The target is super-infection exclusion protein B from Gammaproteobacteria.

Target sequence: IKMQNDKVRSVIQNLTEEQSMVLCAALNEGRKYVVTSKQFPYISELIELGVLNKTFSRWNGKHILFPIEDIYWTELVASYDPYNIEIKPRPRSK

Starting minibinder sequence: MKLKEVIKLVSKIQKALNKGKALSEEEVKKLLEEVVESAPEEKKKIIEKEDKNGRVSYEAFFVDEKGREFELLVEKDKDGKFSMYLIF

However plausible they appear, the structures and binding effects described here are computed, not measured.

K4R/E59D, compared with the running best (here the starting design), is predicted to preserve affinity for the target. Binder Lys4 and Glu59 form salt bridges with target Glu86 and Lys62, respectively. Both swaps conserve charge, but the variant cannot be placed reliably enough to tell whether the bridges survive, and it is not kept.

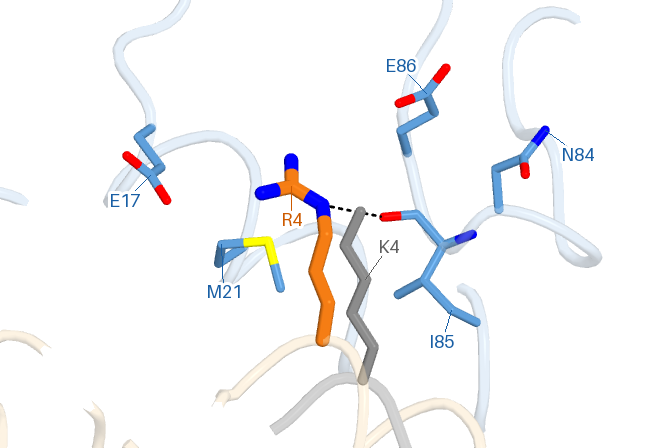
K4R near target Met21, Ile85 and Glu86, with the old side chain in gray, the new one in orange and target residues in blue. Each close-up shows one of several predicted models, with close polar atoms joined by dashes; the description keeps to bonds found in a majority of the models.

In terms of predicted binding, Q14D/E59Q/Y85W is a step backward. Binder Gln14 and Tyr85 both hydrogen-bond to target Arg31. The swaps shorten the first, enlarge the second and remove the charge that pairs with target Lys62. With the variant's pose uncertain, none can be singled out.

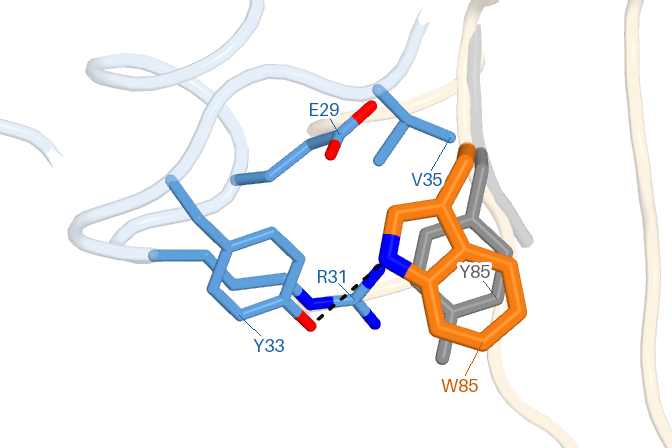
Y85W with target Glu29, Arg31, Tyr33 and Val35.

Our model suggests that S11V hinders recognition of the target. Binder Ser11, on the first helix, hydrogen-bonds to the backbone of target Asn28. Valine lacks the hydroxyl and adds a branch, so either lost bonding or crowding could be responsible; no dependable structure is available to decide.

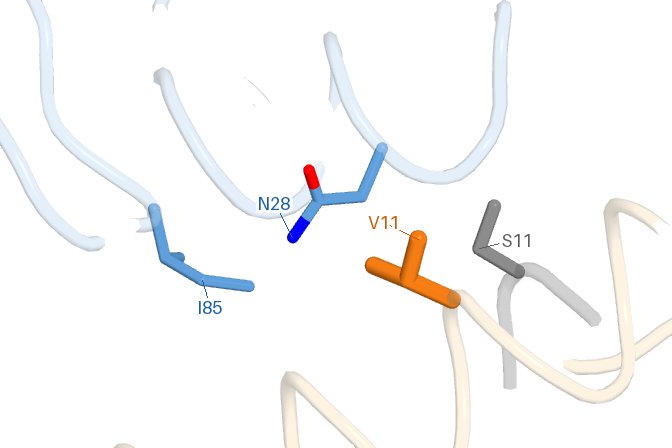
S11V with target Asn28 and Ile85.

Y85F/L86I is predicted to leave affinity about unchanged. On the binder's fourth strand, Phe85 still rests against target Arg31 but gives up tyrosine's hydrogen bond and its contact with target Tyr33. Ile86 makes a backbone hydrogen bond to target Glu29, which leucine only grazes. Gains and losses may cancel, and the starting design stands.

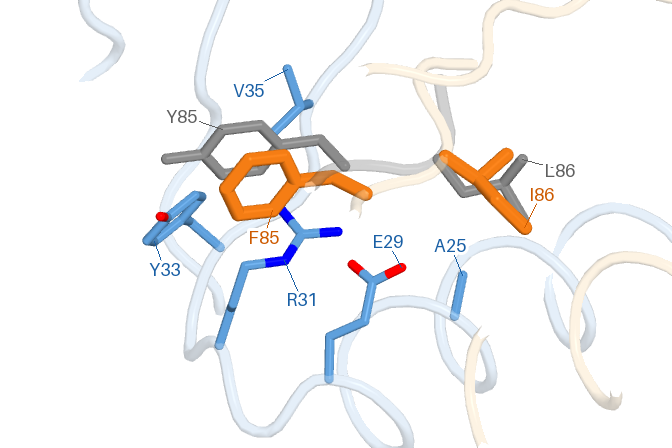
Y85F/L86I with target Ala25, Glu29, Arg31, Tyr33 and Val35.

For computed binding, V10I/L73Q is neither a gain nor a loss. Binder Val10 lies against target Glu29, and binder Leu73 against target His63. The new contacts are unresolved, but tolerance of polar glutamine hints that position 73 need not be hydrophobic.

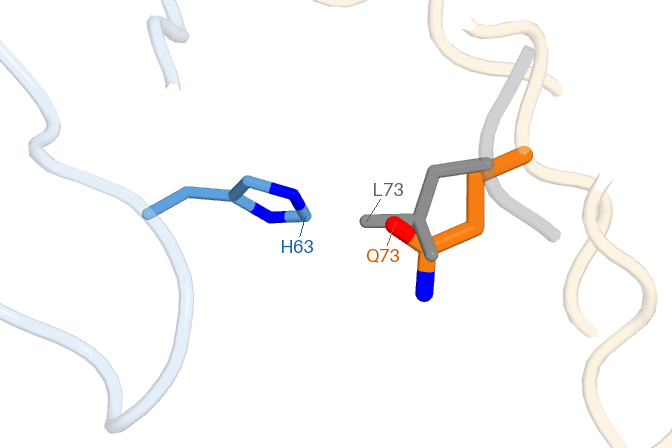
L73Q beside target His63.

Our model suggests that L3I/E59I has little effect on recognition. Isoleucine preserves the hydrophobic character of binder Leu3, which meets target Met21, but cannot reproduce binder Glu59's salt bridge to target Lys62. That bridge therefore seems dispensable, although the variant has no trustworthy pose.

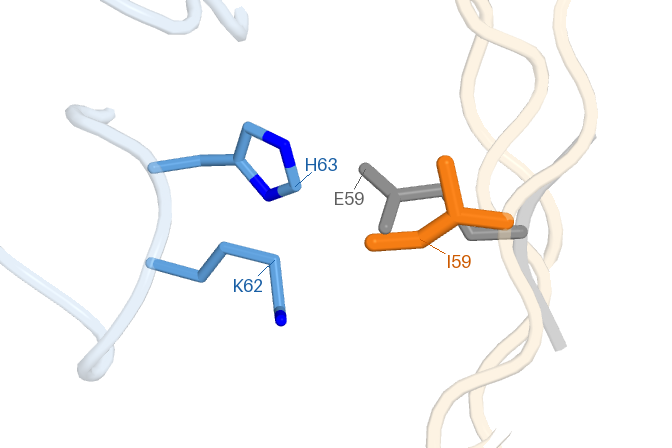
E59I with target Lys62 and His63.

K8A/F88Y, compared with the running best, is predicted to reduce affinity. Binder Lys8 hydrogen-bonds to the backbone of target Tyr83, beyond alanine's reach. The binder's terminal Phe88 nestles among target Met21, Val22, Ala25 and Tyr42, a largely nonpolar patch that may not welcome a hydroxyl. Either swap could be responsible, and the new arrangement is uncertain.

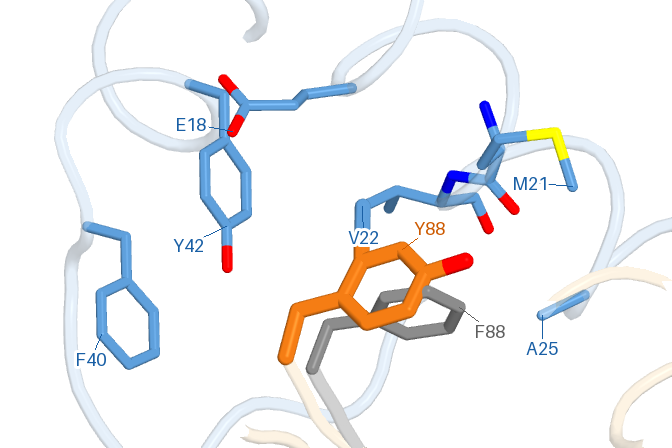
F88Y with target Glu18, Met21, Val22, Ala25, Phe40 and Tyr42.

In terms of predicted binding, S11A/R68N is an improvement, and it becomes the running best. Binder Ala11 touches target Asn28 without serine's hydrogen bond, suggesting that valine's earlier difficulty is one of size. Binder position 68 exchanges a salt bridge to target Glu17 for contact with target Phe40. Binder Lys66 also switches from target Glu17 to Glu18, and binder Ile7 meets target Met21. The gain may reflect this broader resettling, and neither swap can take sole credit.

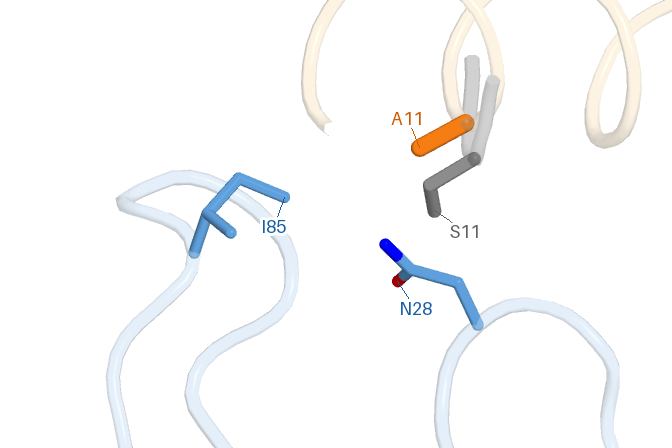
S11A with target Asn28 and Ile85, the old binder laid onto the new pose.

Our model suggests that Y85Q enhances recognition, and the swap is carried forward. Binder Tyr85 lies against target Arg31 and hydrogen-bonds to it. Glutamine loses that bond but touches target Glu29 and Val35 as well as Arg31. A slender, flexible polar side chain apparently suits this partly charged surface better than a rigid ring.

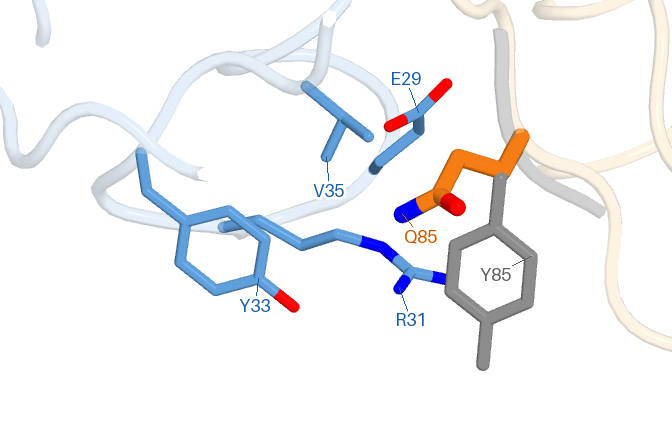
Y85Q with target Glu29, Arg31, Tyr33 and Val35.

N68L/F88Y is predicted to weaken affinity relative to the new running best. Binder Asn68 now only brushes target Tyr42, whereas leucine engages both Phe40 and Tyr42. Binder Tyr88 adds backbone hydrogen bonds to target Ser37 and contact with Val34, but loses target Ala25 and Ile43. The added contacts do not explain the decline, though F88Y is shared with an earlier unfavorable variant.

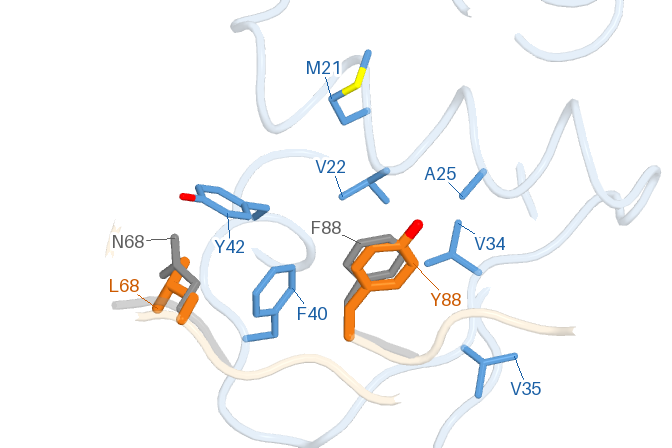
N68L/F88Y with target Met21, Val22, Ala25, Val34, Val35, Phe40 and Tyr42.

For computed binding, L3K is a large step backward. Binder Leu3 lies against the nonpolar side chain of target Met21, and lysine brings a charge to that contact. The variant's placement is unreliable, but this lone swap, together with the earlier tolerance of isoleucine, implies that position 3 needs hydrophobic character.

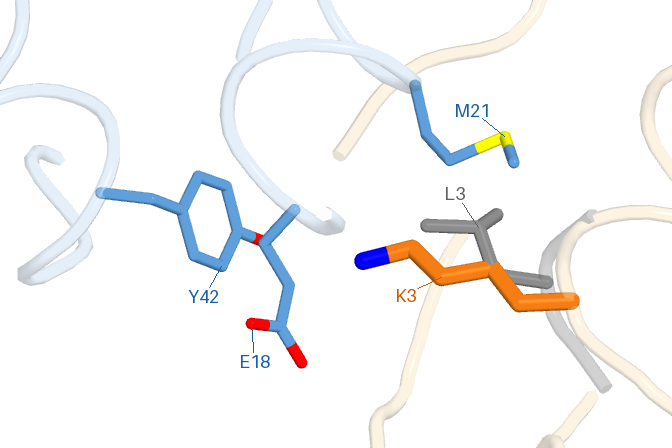
L3K with target Glu18, Met21 and Tyr42.

Our model suggests that L73M makes no appreciable difference to recognition. Binder Leu73 no longer touches the target consistently, and methionine merely skims target His63. The position appears peripheral, so leucine stays.

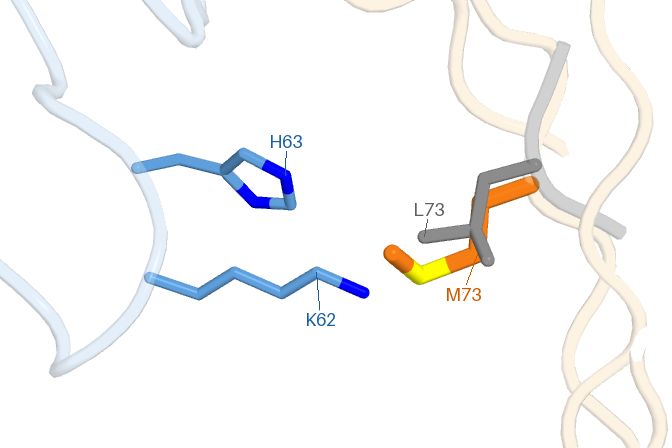
L73M with target Lys62 and His63.

K4R/I7Q/I87Q, compared with the running best, is predicted to reduce affinity sharply. Binder Lys4 and Ile7 flank target Met21, while binder Ile87 covers target Val35, Thr36 and His63. No reliable complex emerges. Since K4R is tolerated in an earlier variant, replacing the hydrophobic isoleucines with polar glutamines is the likelier cause, though their shares cannot be separated.

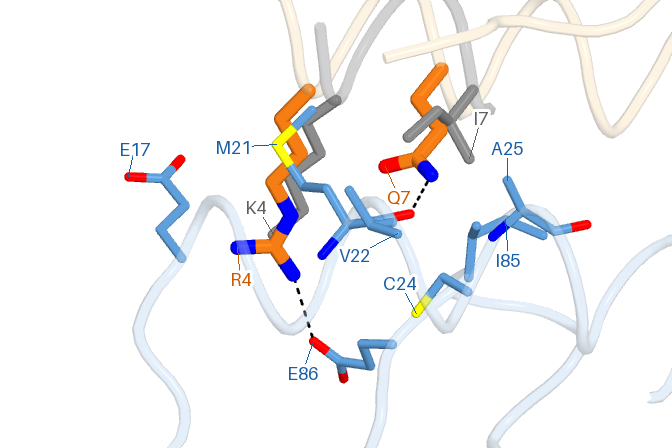
K4R/I7Q with target Glu17, Met21, Val22, Cys24, Ala25, Ile85 and Glu86.

In terms of predicted binding, N18R/F70H is an advance, and it becomes the running best. Neither original residue holds a lasting contact with the target. Binder Arg18 is long enough to hydrogen-bond to the backbone of target Asn28, and binder His70 settles against target Phe40, which binder Phe88 releases. Salt bridges also form from binder Lys4 and Glu71 to target Glu17 and Lys62, respectively. Either swap may contribute by extending the interface.

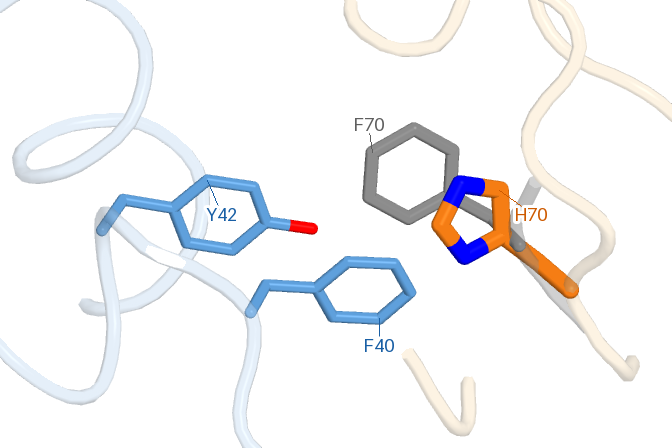
F70H with target Phe40 and Tyr42.

Our model suggests that N68Q/M84R severely hinders recognition. Binder Asn68 sits against target Phe40, which the longer glutamine only grazes. Binder Met84 hardly reaches target Glu29, whereas Arg84 makes a backbone hydrogen bond to target Arg31. Binder Ala11 and Arg18 both lose target Asn28. These losses, or repulsion between binder Arg84 and target Arg31, might outweigh the new bond.

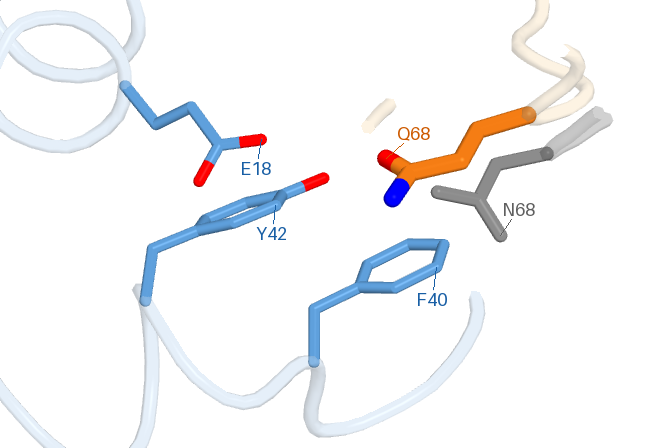
N68Q with target Glu18, Phe40 and Tyr42.

I7V/V63P/M84S is predicted to enhance affinity, and all three swaps are carried forward. Binder Val7 retains isoleucine's contact with target Met21 and adds Ala25, while binder Leu3 gains target Glu18 and Tyr42, as though the smaller residue lets the helix settle. Binder Ser84 makes the same backbone bond to target Arg31 as arginine does, without the bulk or charge. Binder position 63 stays clear of the target. The individual contributions remain unknown.

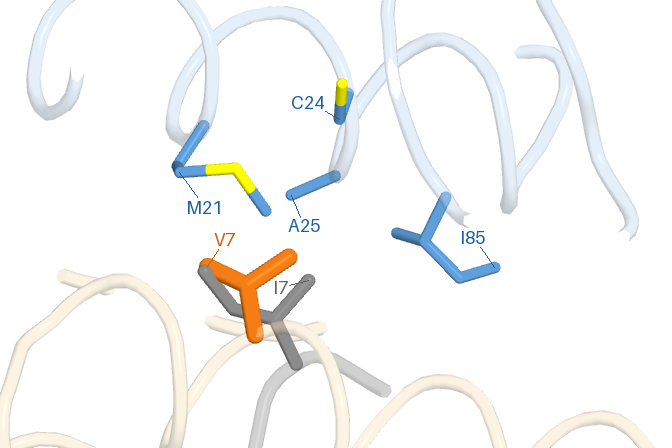
I7V with target Met21, Cys24, Ala25 and Ile85.

For computed binding, I87M/F88V falls behind the running best. Binder Met87 keeps isoleucine's contacts with target Val35 and His63 but loses Thr36. Binder Phe88 spans target Val22, Ala25, Val34 and Thr36; valine retains only Val22 of these and loses the backbone bonds to Thr36 and Ser37, while gaining one to Tyr42. Valine is probably too small to fill the site, although methionine may share the blame.

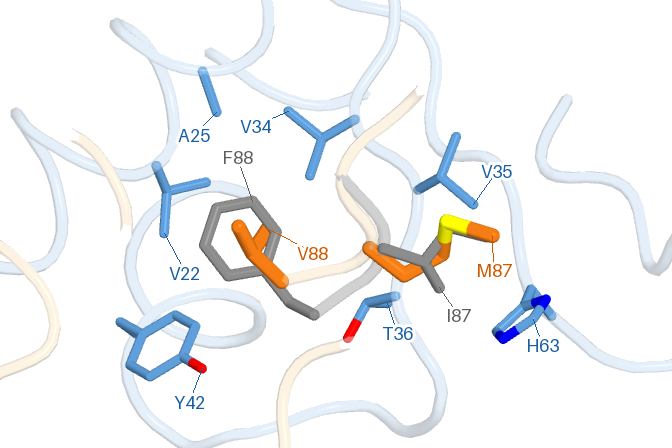
I87M/F88V with target Val22, Ala25, Val34, Val35, Thr36, Tyr42 and His63.

Our model suggests that Q14N/R18N/E25R improves recognition, and the swaps are adopted. Binder Gln14 hydrogen-bonds to target Asn28 and Glu29, whereas the shorter Asn14 both bonds to and rests against Asn28 alone. Binder position 18 reverts to asparagine and loses its bond to target Asn28, so its arginine appears inessential. Binder position 25 remains off the interface, and binder Gln85 gains a hydrogen bond to target Tyr33. These exchanges do not clearly account for the gain.

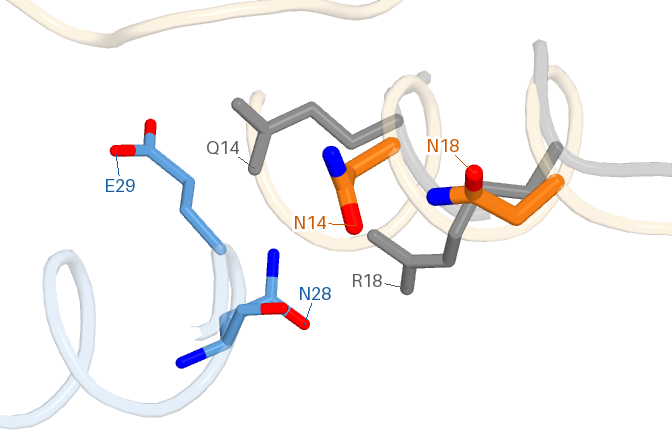
Q14N/R18N with target Asn28 and Glu29.

This variant is the best overall, with a confidently modelled interface and far better predicted binding than the start. It carries I7V/S11A/Q14N/E25R/V63P/R68N/F70H/M84S/Y85Q.

Final sequence: MKLKEVVKLVAKINKALNKGKALSREEVKKLLEEVVESAPEEKKKIIEKEDKNGRVSYEAFFPDEKGNEHELLVEKDKDGKFSSQLIF

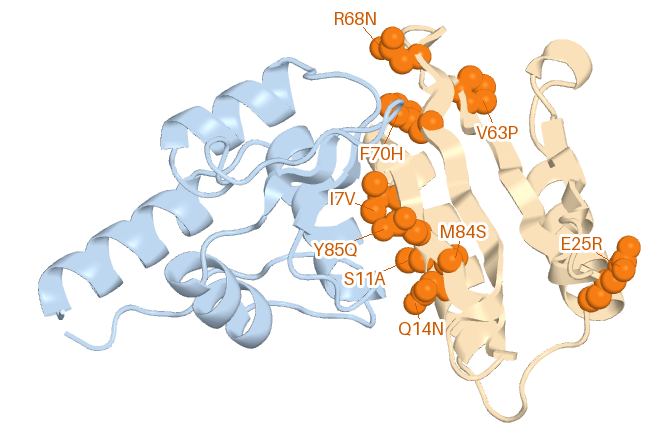
The whole final complex, with the target in pale blue, the binder in pale orange and side chains that differ from the start as orange spheres.

The predictions favor a binder that grips this target with its first helix and fourth strand. On the helix, they favor hydrophobic residues at positions 3 and 7, such as leucine near target Glu18 and Tyr42 and valine against target Met21 and Ala25. A small residue suits position 11, and a neutral amide at 14 can bond to target Asn28. On the strand, they favor a small residue at 84 and glutamine at 85, beside target Arg31 and Tyr33, followed by isoleucine at 87 over target Val35, Thr36 and His63. Phenylalanine at 88 fills the site by target Val22, Ala25 and Val34 while its backbone pairs with target Val35 and Ser37. Binder Asn68 and His70 add contact with target Phe40, whereas binder positions 59 and 73 appear permissive.

The clearest things to avoid, each tested alone, are lysine at binder position 3 and valine at 11. More tentatively, since the evidence comes from combined swaps, the predictions disfavor glutamine at 7 or 87, leucine or glutamine at 68, arginine at 84, and tyrosine or valine in place of Phe88.